User: A tryptophan sits on a strand at this site of the target, a halobacterial output domain-containing protein from Halorussus. How does an 88-residue minibinder meet it?

Target: MATADGNGPSRGGVPIYETRHDGDASLSQTIIEAVASAEGVDPTDRDLKLYEAVDLEALDTLFERRSSDDHWQFEFAIDGFLVVVTGSGHVSVWDS

Starting binder: GEEEEENEVILNFETNEKGKKIARRFLREVREELRKRGIKVRPELEVYYDGKVYKKILRVRGIKDPEKAAEVIDVAEEILEKLLKEAQ

Co-folded model of the target and the binder:
């Protein structure tokens, strides 16, 4: 049996914050700002904690090499949030 | 919730019924290739029909390094393409 569950992977609900990377800055900057916006804090205070959760420079490289390729996503958790980044540049922050 | 999960890569592939038939082989070959490259992970595959297409969701937990994530993506794409061509 190839499928064992009756449920798909989708979750209900609305993200706390979502945005799309527009190419003016790095993807990692977009992520830092998205997480800071979701928490209501200064982006500078957040980037250190984000760097500990994920290698932001390497994430930028992944995105640059595979931009517009929307079948992959990278997810990581930080302080009860789930951050989802897609290959097409969509960034969303979820309460988890 | 599953907020204790660390970094993970998720790949969403949409396939026809042919893709459903190769699901076990796809997972096995992905696991074998990643092991050969020294990438110590346990990929999991979910296949379901959403009412329009068959979706393959490959989840790989424990990938903290996005460079390794890129390798996983490359491996999965190459193997899936190969298997779908063989199933024609």
């Amino acid at each position: 049996m190839a499928t064992a569950d009756g449920n798909g992977p989708s979750r209900g609900g609305v993200p706390i914050y979502e945005t799309r990377h527009d190419g003016d800055a790095s993807l990692s900057q977009t992520i830092i700002e998205a997480v800071a916006s979701a928490e209501g804090v200064d982006p500078t205070d957040r980037d250190l904690k984000l760097y500990e959760a994920v290698d932001l420079e390497a994430l930028d490289t992944l995105f640059e090499r595979r931009s517009s390729d929307d079948h992959w996503q990278f997810e990581f958790a930080i302080d009860g949030f789930l951050v989802v980044v897609t290959g097409s540049g969509h960034v969303s922050v979820w309460d988890s | 919730g599953e907020e204790e999960e660390e970094n993970e890569v998720i790949l969403n592939f949409e396939t026809n019924e042919k893709g459903k038939k190769i699901a076990r082989r796809f997972l096995r070959e992905v696991r074998e290739e990643l092991r050969k490259r020294g990438i110590k992970v346990r990929p999991e595959l979910e296949v379901y029909y959403d009412g329009k297409v068959y979706k393959k969701i490959l989840r790989v937990r424990g990938i903290k390094d996005p460079e390794k994530a890129a390798e996983v993506i490359d491996v999965a794409e190459e193997i899936l393409e190969k298997l779908l061509k063989e199933a024609q």

Reply: All structures and binding effects here are computed, and none is measured. The binder's first strand pairs with the target's strand from H71 to E75, which carries that tryptophan, W72. The binder's second helix lies across the target's L62, R66, W72 and F74. Each variant makes one change to the incumbent, the best binder so far.

User: What does A70L do in that helix?

Reply: Predicted binding is stronger, and this variant becomes the incumbent. Alanine only grazes the target's L62, whereas leucine rests against L62, R65 and R66. It probably fills spare room, since arginine's long carbon stem also offers a nonpolar surface.

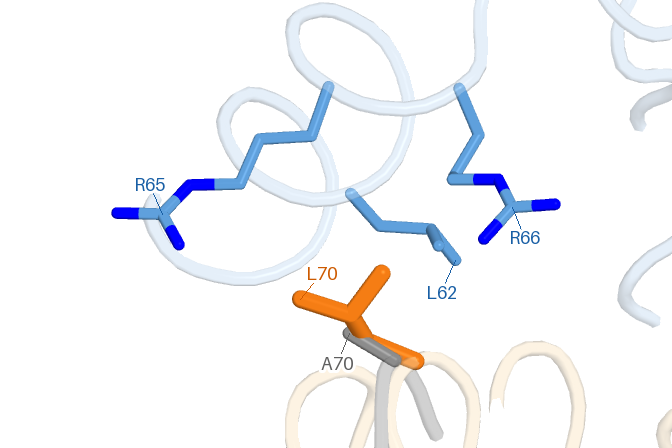
A70L beside target L62, R65 and R66, with the old side chain gray, the new one orange and target residues blue. These views use one predicted model apiece and draw its polar contacts as dashes; only those that persist from model to model count as bonds in the text.

User: And E8D, in the first strand?

Reply: It is expected to reduce affinity. Both acids keep a backbone hydrogen bond to the target's E75, and both put negative charge near it. Binder R59 gains a salt bridge to E75, but F13 leaves target H71 and P66 leaves target L62. Shortening the side chain apparently does not relieve the repulsion.

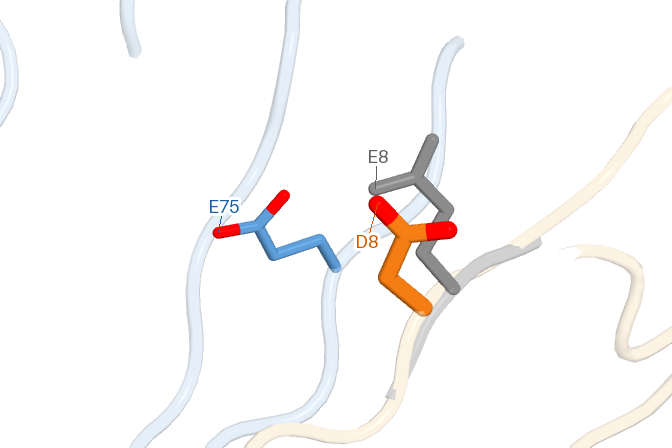
E8D beside target E75.

User: What about N7E, in the preceding loop?

Reply: Predicted binding is far weaker. The asparagine lies against the target's F74 and F76, while the glutamate variant cannot be placed reliably. A charge may be costly beside those rings.

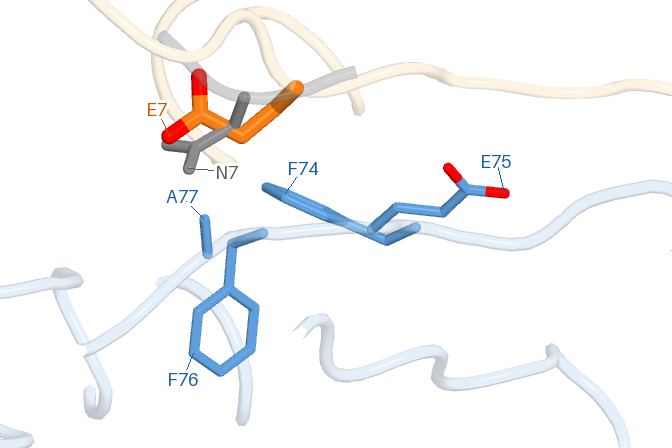
N7E with target F74, E75, F76 and A77.

User: How does E5M fare?

Reply: Expected affinity is essentially unchanged, so the incumbent stays. Neither side chain holds a lasting contact with the target from this loop. Elsewhere, binder Y48 meets target N7 and binder R59 bridges to target E75, without evident benefit.

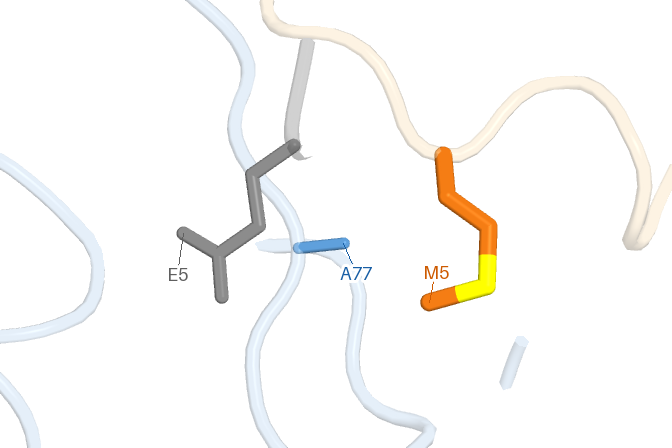
E5M near target A77, with the old binder laid onto the new pose.

User: What happens with E77H, in the second helix?

Reply: The model predicts weaker binding. Glutamate forms a salt bridge with the target's R66 and a hydrogen bond with H71, despite sitting near the acidic D69. Histidine touches and hydrogen-bonds to R66, but gives up the charge pairing and the H71 bond, which likely matter more than the repulsion.

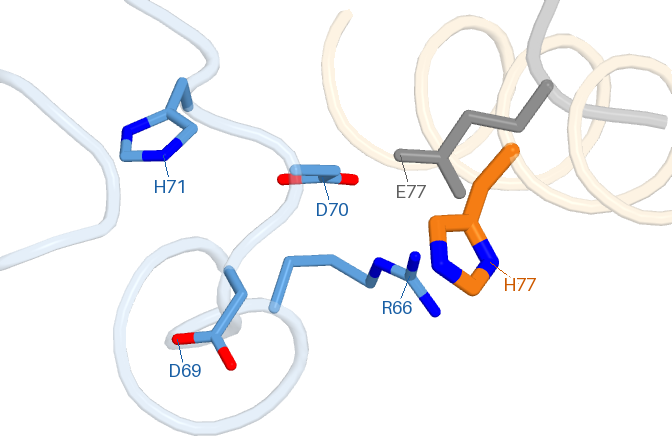
E77H with target R66, D69, D70 and H71.

User: And N12K, on the paired strand?

Reply: A reduction in affinity is expected. Lysine keeps asparagine's backbone bond to the target's H71 and adds hydrogen bonds to target Q73 and the backbone of target N7. Binder F13 loses touch with H71, but the contacts give no clear explanation.

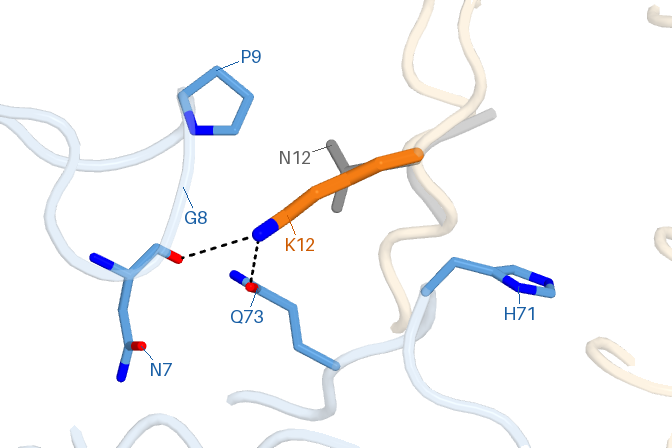
N12K with target N7, G8, P9, H71 and Q73.

User: What about N12L?

Reply: Predicted binding is weaker here too. The backbone bond survives and leucine reaches the target's P9, while binder P66 loses target L62. Added nonpolar contact here seems not to pay.

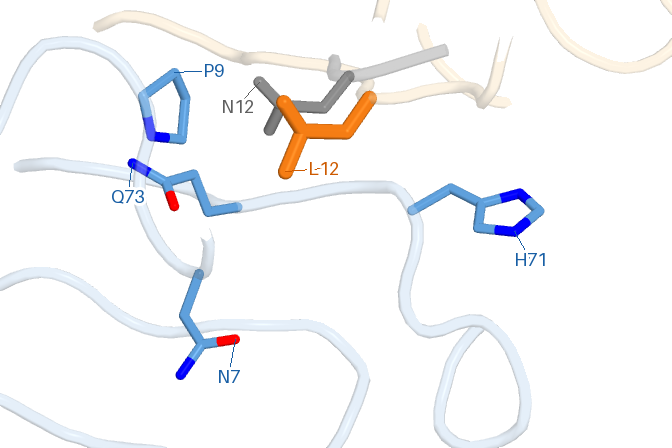
N12L with target N7, P9, H71 and Q73.

User: What does N7I do?

Reply: It is expected to reduce affinity sharply. Where asparagine lies against the target's F74 and F76, isoleucine only brushes L59, F74 and E75. The binder repositions, and its P66 loses target V54 and F74. With both replacements faring badly, asparagine's small, neutral, polar shape may be what suits this loop.

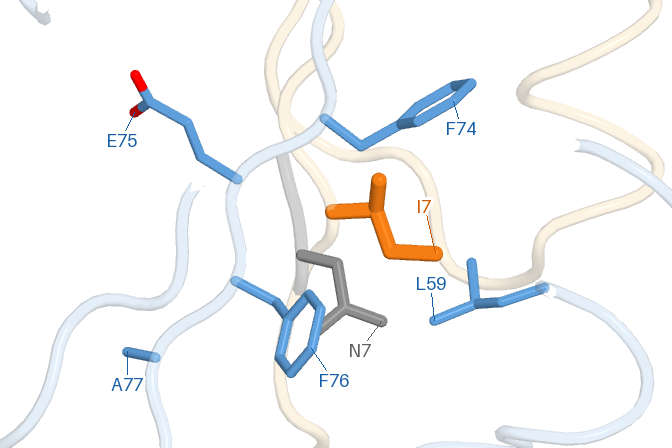
N7I with target L59, F74, E75, F76 and A77.

User: And P66E, in the second helix?

Reply: Predicted binding is much weaker. Proline nestles among the target's V54, A58, L59, L62 and F74, whereas glutamate yields no trustworthy arrangement of the complex. Burying a charge in that nonpolar patch is the likely problem.

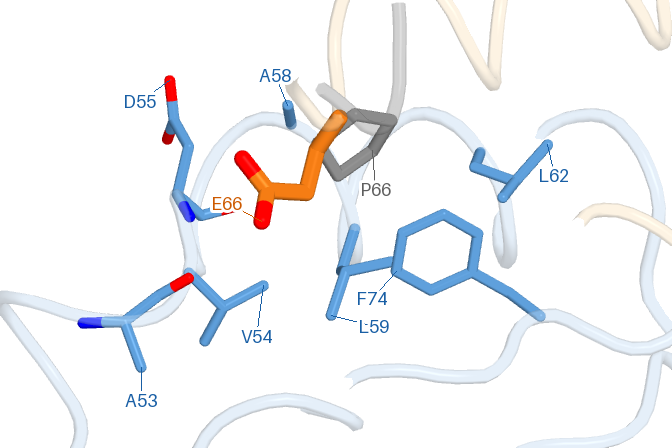
P66E with target A53, V54, D55, A58, L59, L62 and F74.

User: How about R59I, in the third strand?

Reply: A large drop in affinity is expected. Arginine hydrogen-bonds to the target's S10, while isoleucine leans on P9. The binder settles differently, and its E8 loses the backbone bond to target E75. Arginine may therefore help keep the strands aligned.

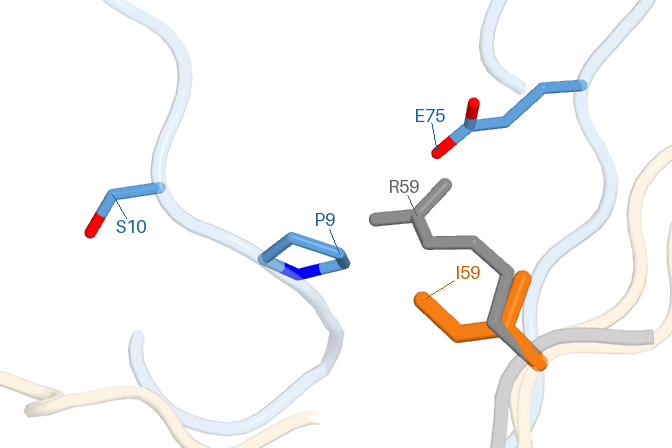
R59I with target P9, S10 and E75.

User: What comes of E8Q?

Reply: This change is expected to enhance affinity, and it joins A70L in the incumbent. Glutamine keeps the backbone bond to the target's E75, lies against that residue and adds another hydrogen bond to it. Unlike aspartate, it removes the like charge while keeping glutamate's length, which plausibly explains the difference.

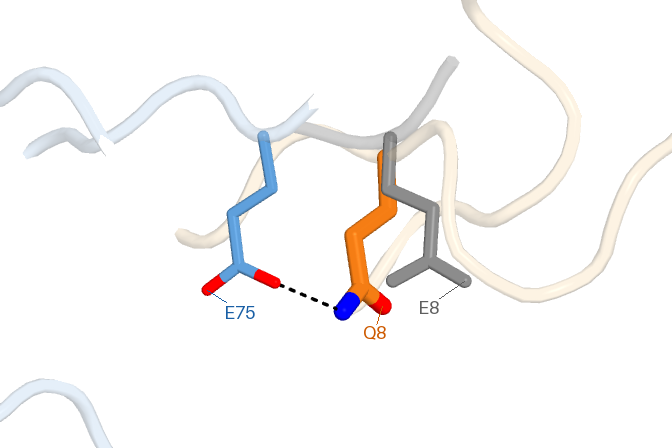
E8Q beside target E75.

User: And E14Y, further along that strand?

Reply: Predicted binding is weaker. Glutamate touches the target's M1, but tyrosine finds no consistent partner. Binder F13 and E77 also stop resting against target H71, suggesting that this end of the interface loosens.

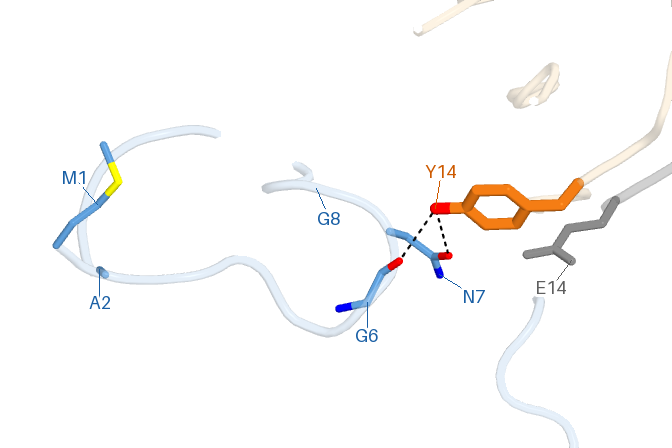
E14Y with target M1, A2, G6, N7 and G8.

User: What about E6L, in the loop?

Reply: Binding is predicted to be stronger, so the incumbent now carries E6L as well. Glutamate's hydrogen bond to the target's S96 gives way to leucine lying against A77. Covering a small nonpolar surface may be worth more than a bond that water can readily replace.

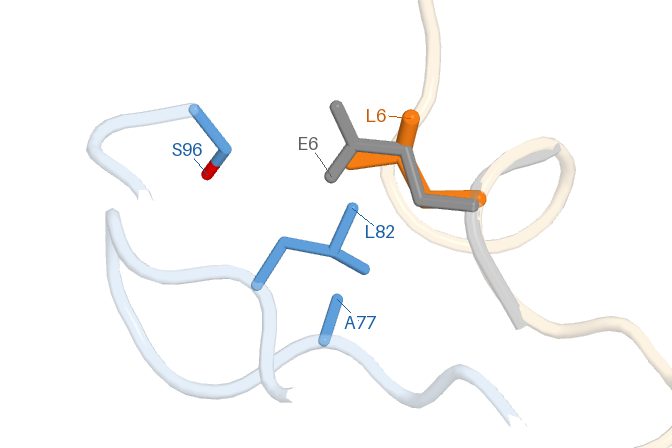
E6L with target A77, L82 and S96.

User: How does I73Q fare, opposite the tryptophan?

Reply: It is expected to reduce affinity greatly. Isoleucine sits against the target's W72 and R66, and with glutamine the binder has no dependable placement. A polar amide is probably a poor cover for the tryptophan ring.

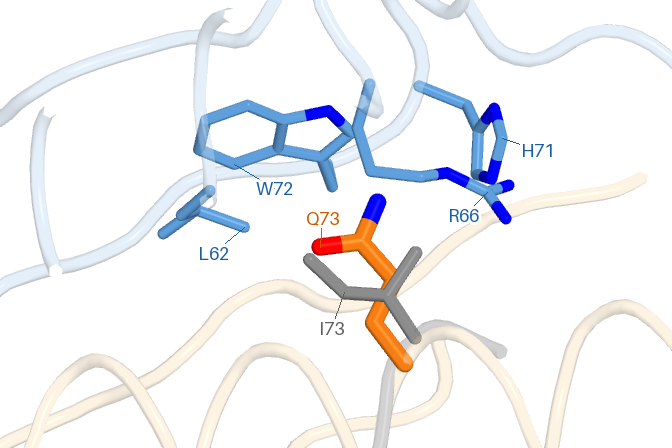
I73Q with target L62, R66, H71 and W72, the variant laid onto the earlier design's pose.

User: And N12D?

Reply: Predicted binding stays about level, and the change is not kept. Aspartate, nearly asparagine's shape, makes the same backbone bond to the target's H71.

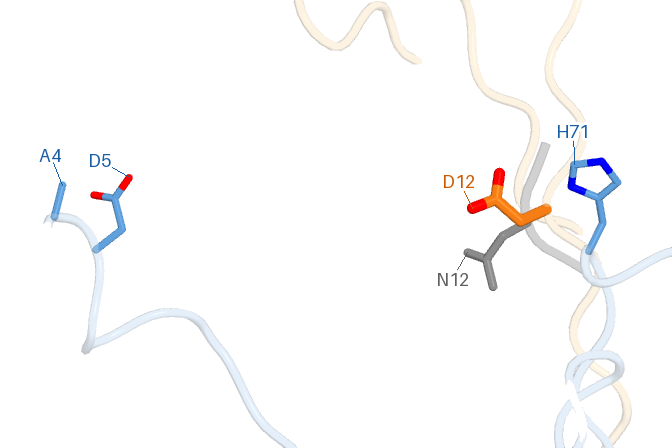
N12D with target A4, D5 and H71.

User: What does I73M do?

Reply: It leaves expected affinity much the same. Methionine retains the target's R66 and W72 and also reaches L62. A flexible nonpolar chain seems an adequate substitute, but the incumbent keeps isoleucine.

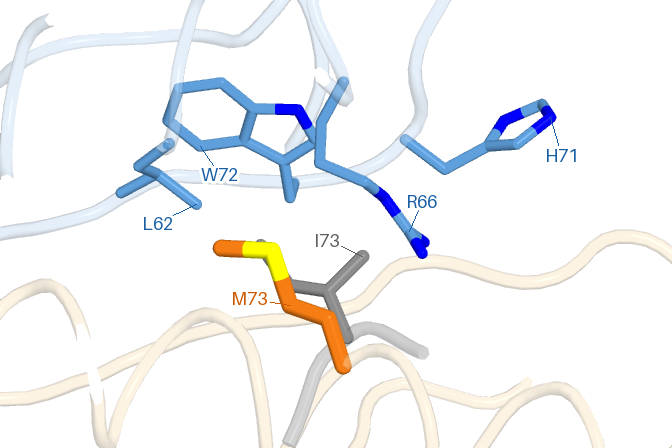
I73M with target L62, R66, H71 and W72.

User: And I73W?

Reply: Predicted binding is far weaker. The new ring still meets the target's R66 and W72 and extends to D69, but binder F13 loses its contact with target H71, and binder E77 its hydrogen bond there. Taken together, the variants at this position suggest room for a medium-sized nonpolar side chain.

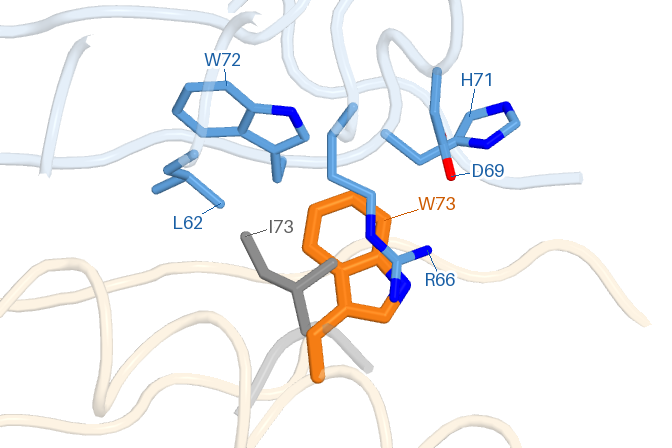
I73W with target L62, R66, D69, H71 and W72.

User: What about N12E?

Reply: No real change in affinity is expected, so asparagine stays. The backbone bond to the target's H71 persists. Binder F13 loses H71 here too, so that loss alone is unlikely to explain the lysine result. The position seems to tolerate acids better than lysine or leucine.

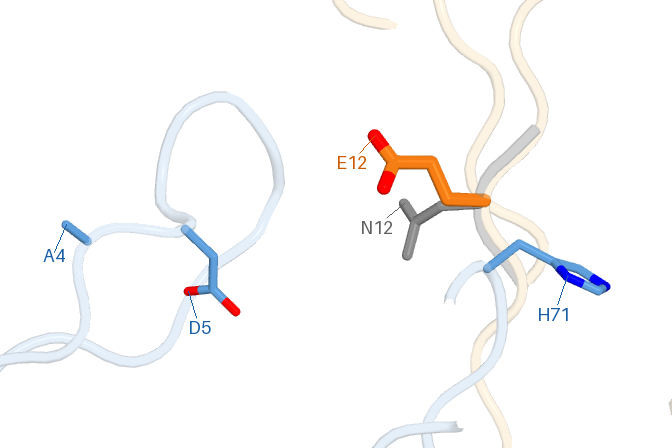
N12E with target A4, D5 and H71.

User: And Q8H?

Reply: Predicted binding is much weaker. Histidine makes the same kinds of contact with the target's E75 as glutamine, though binder K64 loses a hydrogen bond to the backbone of target A53. The contacts hardly account for so large an effect, but removing the negative charge is apparently not enough.

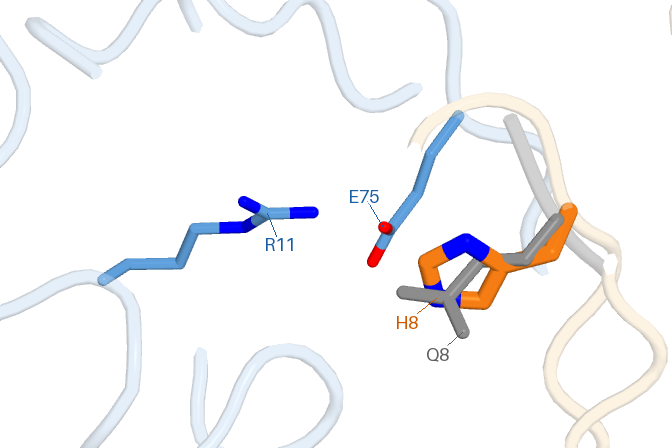
Q8H with target R11 and E75.

User: Which design is best overall?

Reply: The incumbent, E6L+E8Q+A70L. Its predicted binding is far stronger than the starting binder's, and its interface is modelled with confidence.

Final binder: GEEEELNQVILNFETNEKGKKIARRFLREVREELRKRGIKVRPELEVYYDGKVYKKILRVRGIKDPEKALEVIDVAEEILEKLLKEAQ

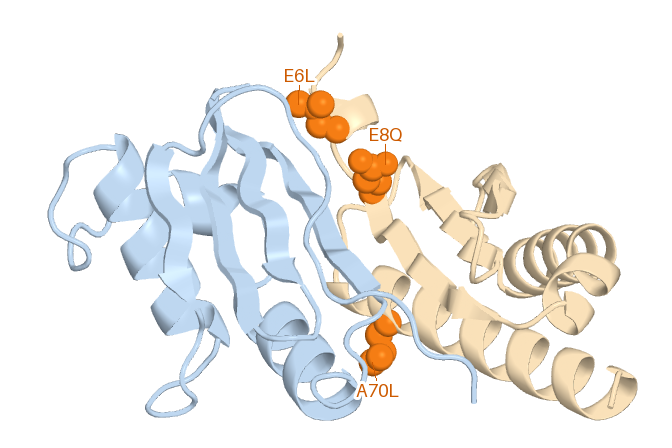
The final complex, with the target pale blue, the binder pale orange and side chains that differ from the start as orange spheres.

User: So what does this target want from a binder?

Reply: The predictions favor a strand whose positions 8, 10 and 12 pair through the backbone with the target's E75, Q73 and H71, while V9 and L11 cover target F74 and W72. Glutamine suits position 8, and asparagine or an acid suits 12. In the preceding loop, they favor leucine at 6 and asparagine at 7.

On the binder's helix, they favor proline at 66 in the nonpolar patch, leucine at 70, isoleucine or methionine at 73, and glutamate at 77, which pairs with target R66 alongside binder D74. Binder R59 and E14 are worth retaining.

They disfavor an acid or histidine at 8, glutamate at 7 or 66, isoleucine at 7, lysine or leucine at 12, and a polar or oversized side chain facing the target's W72.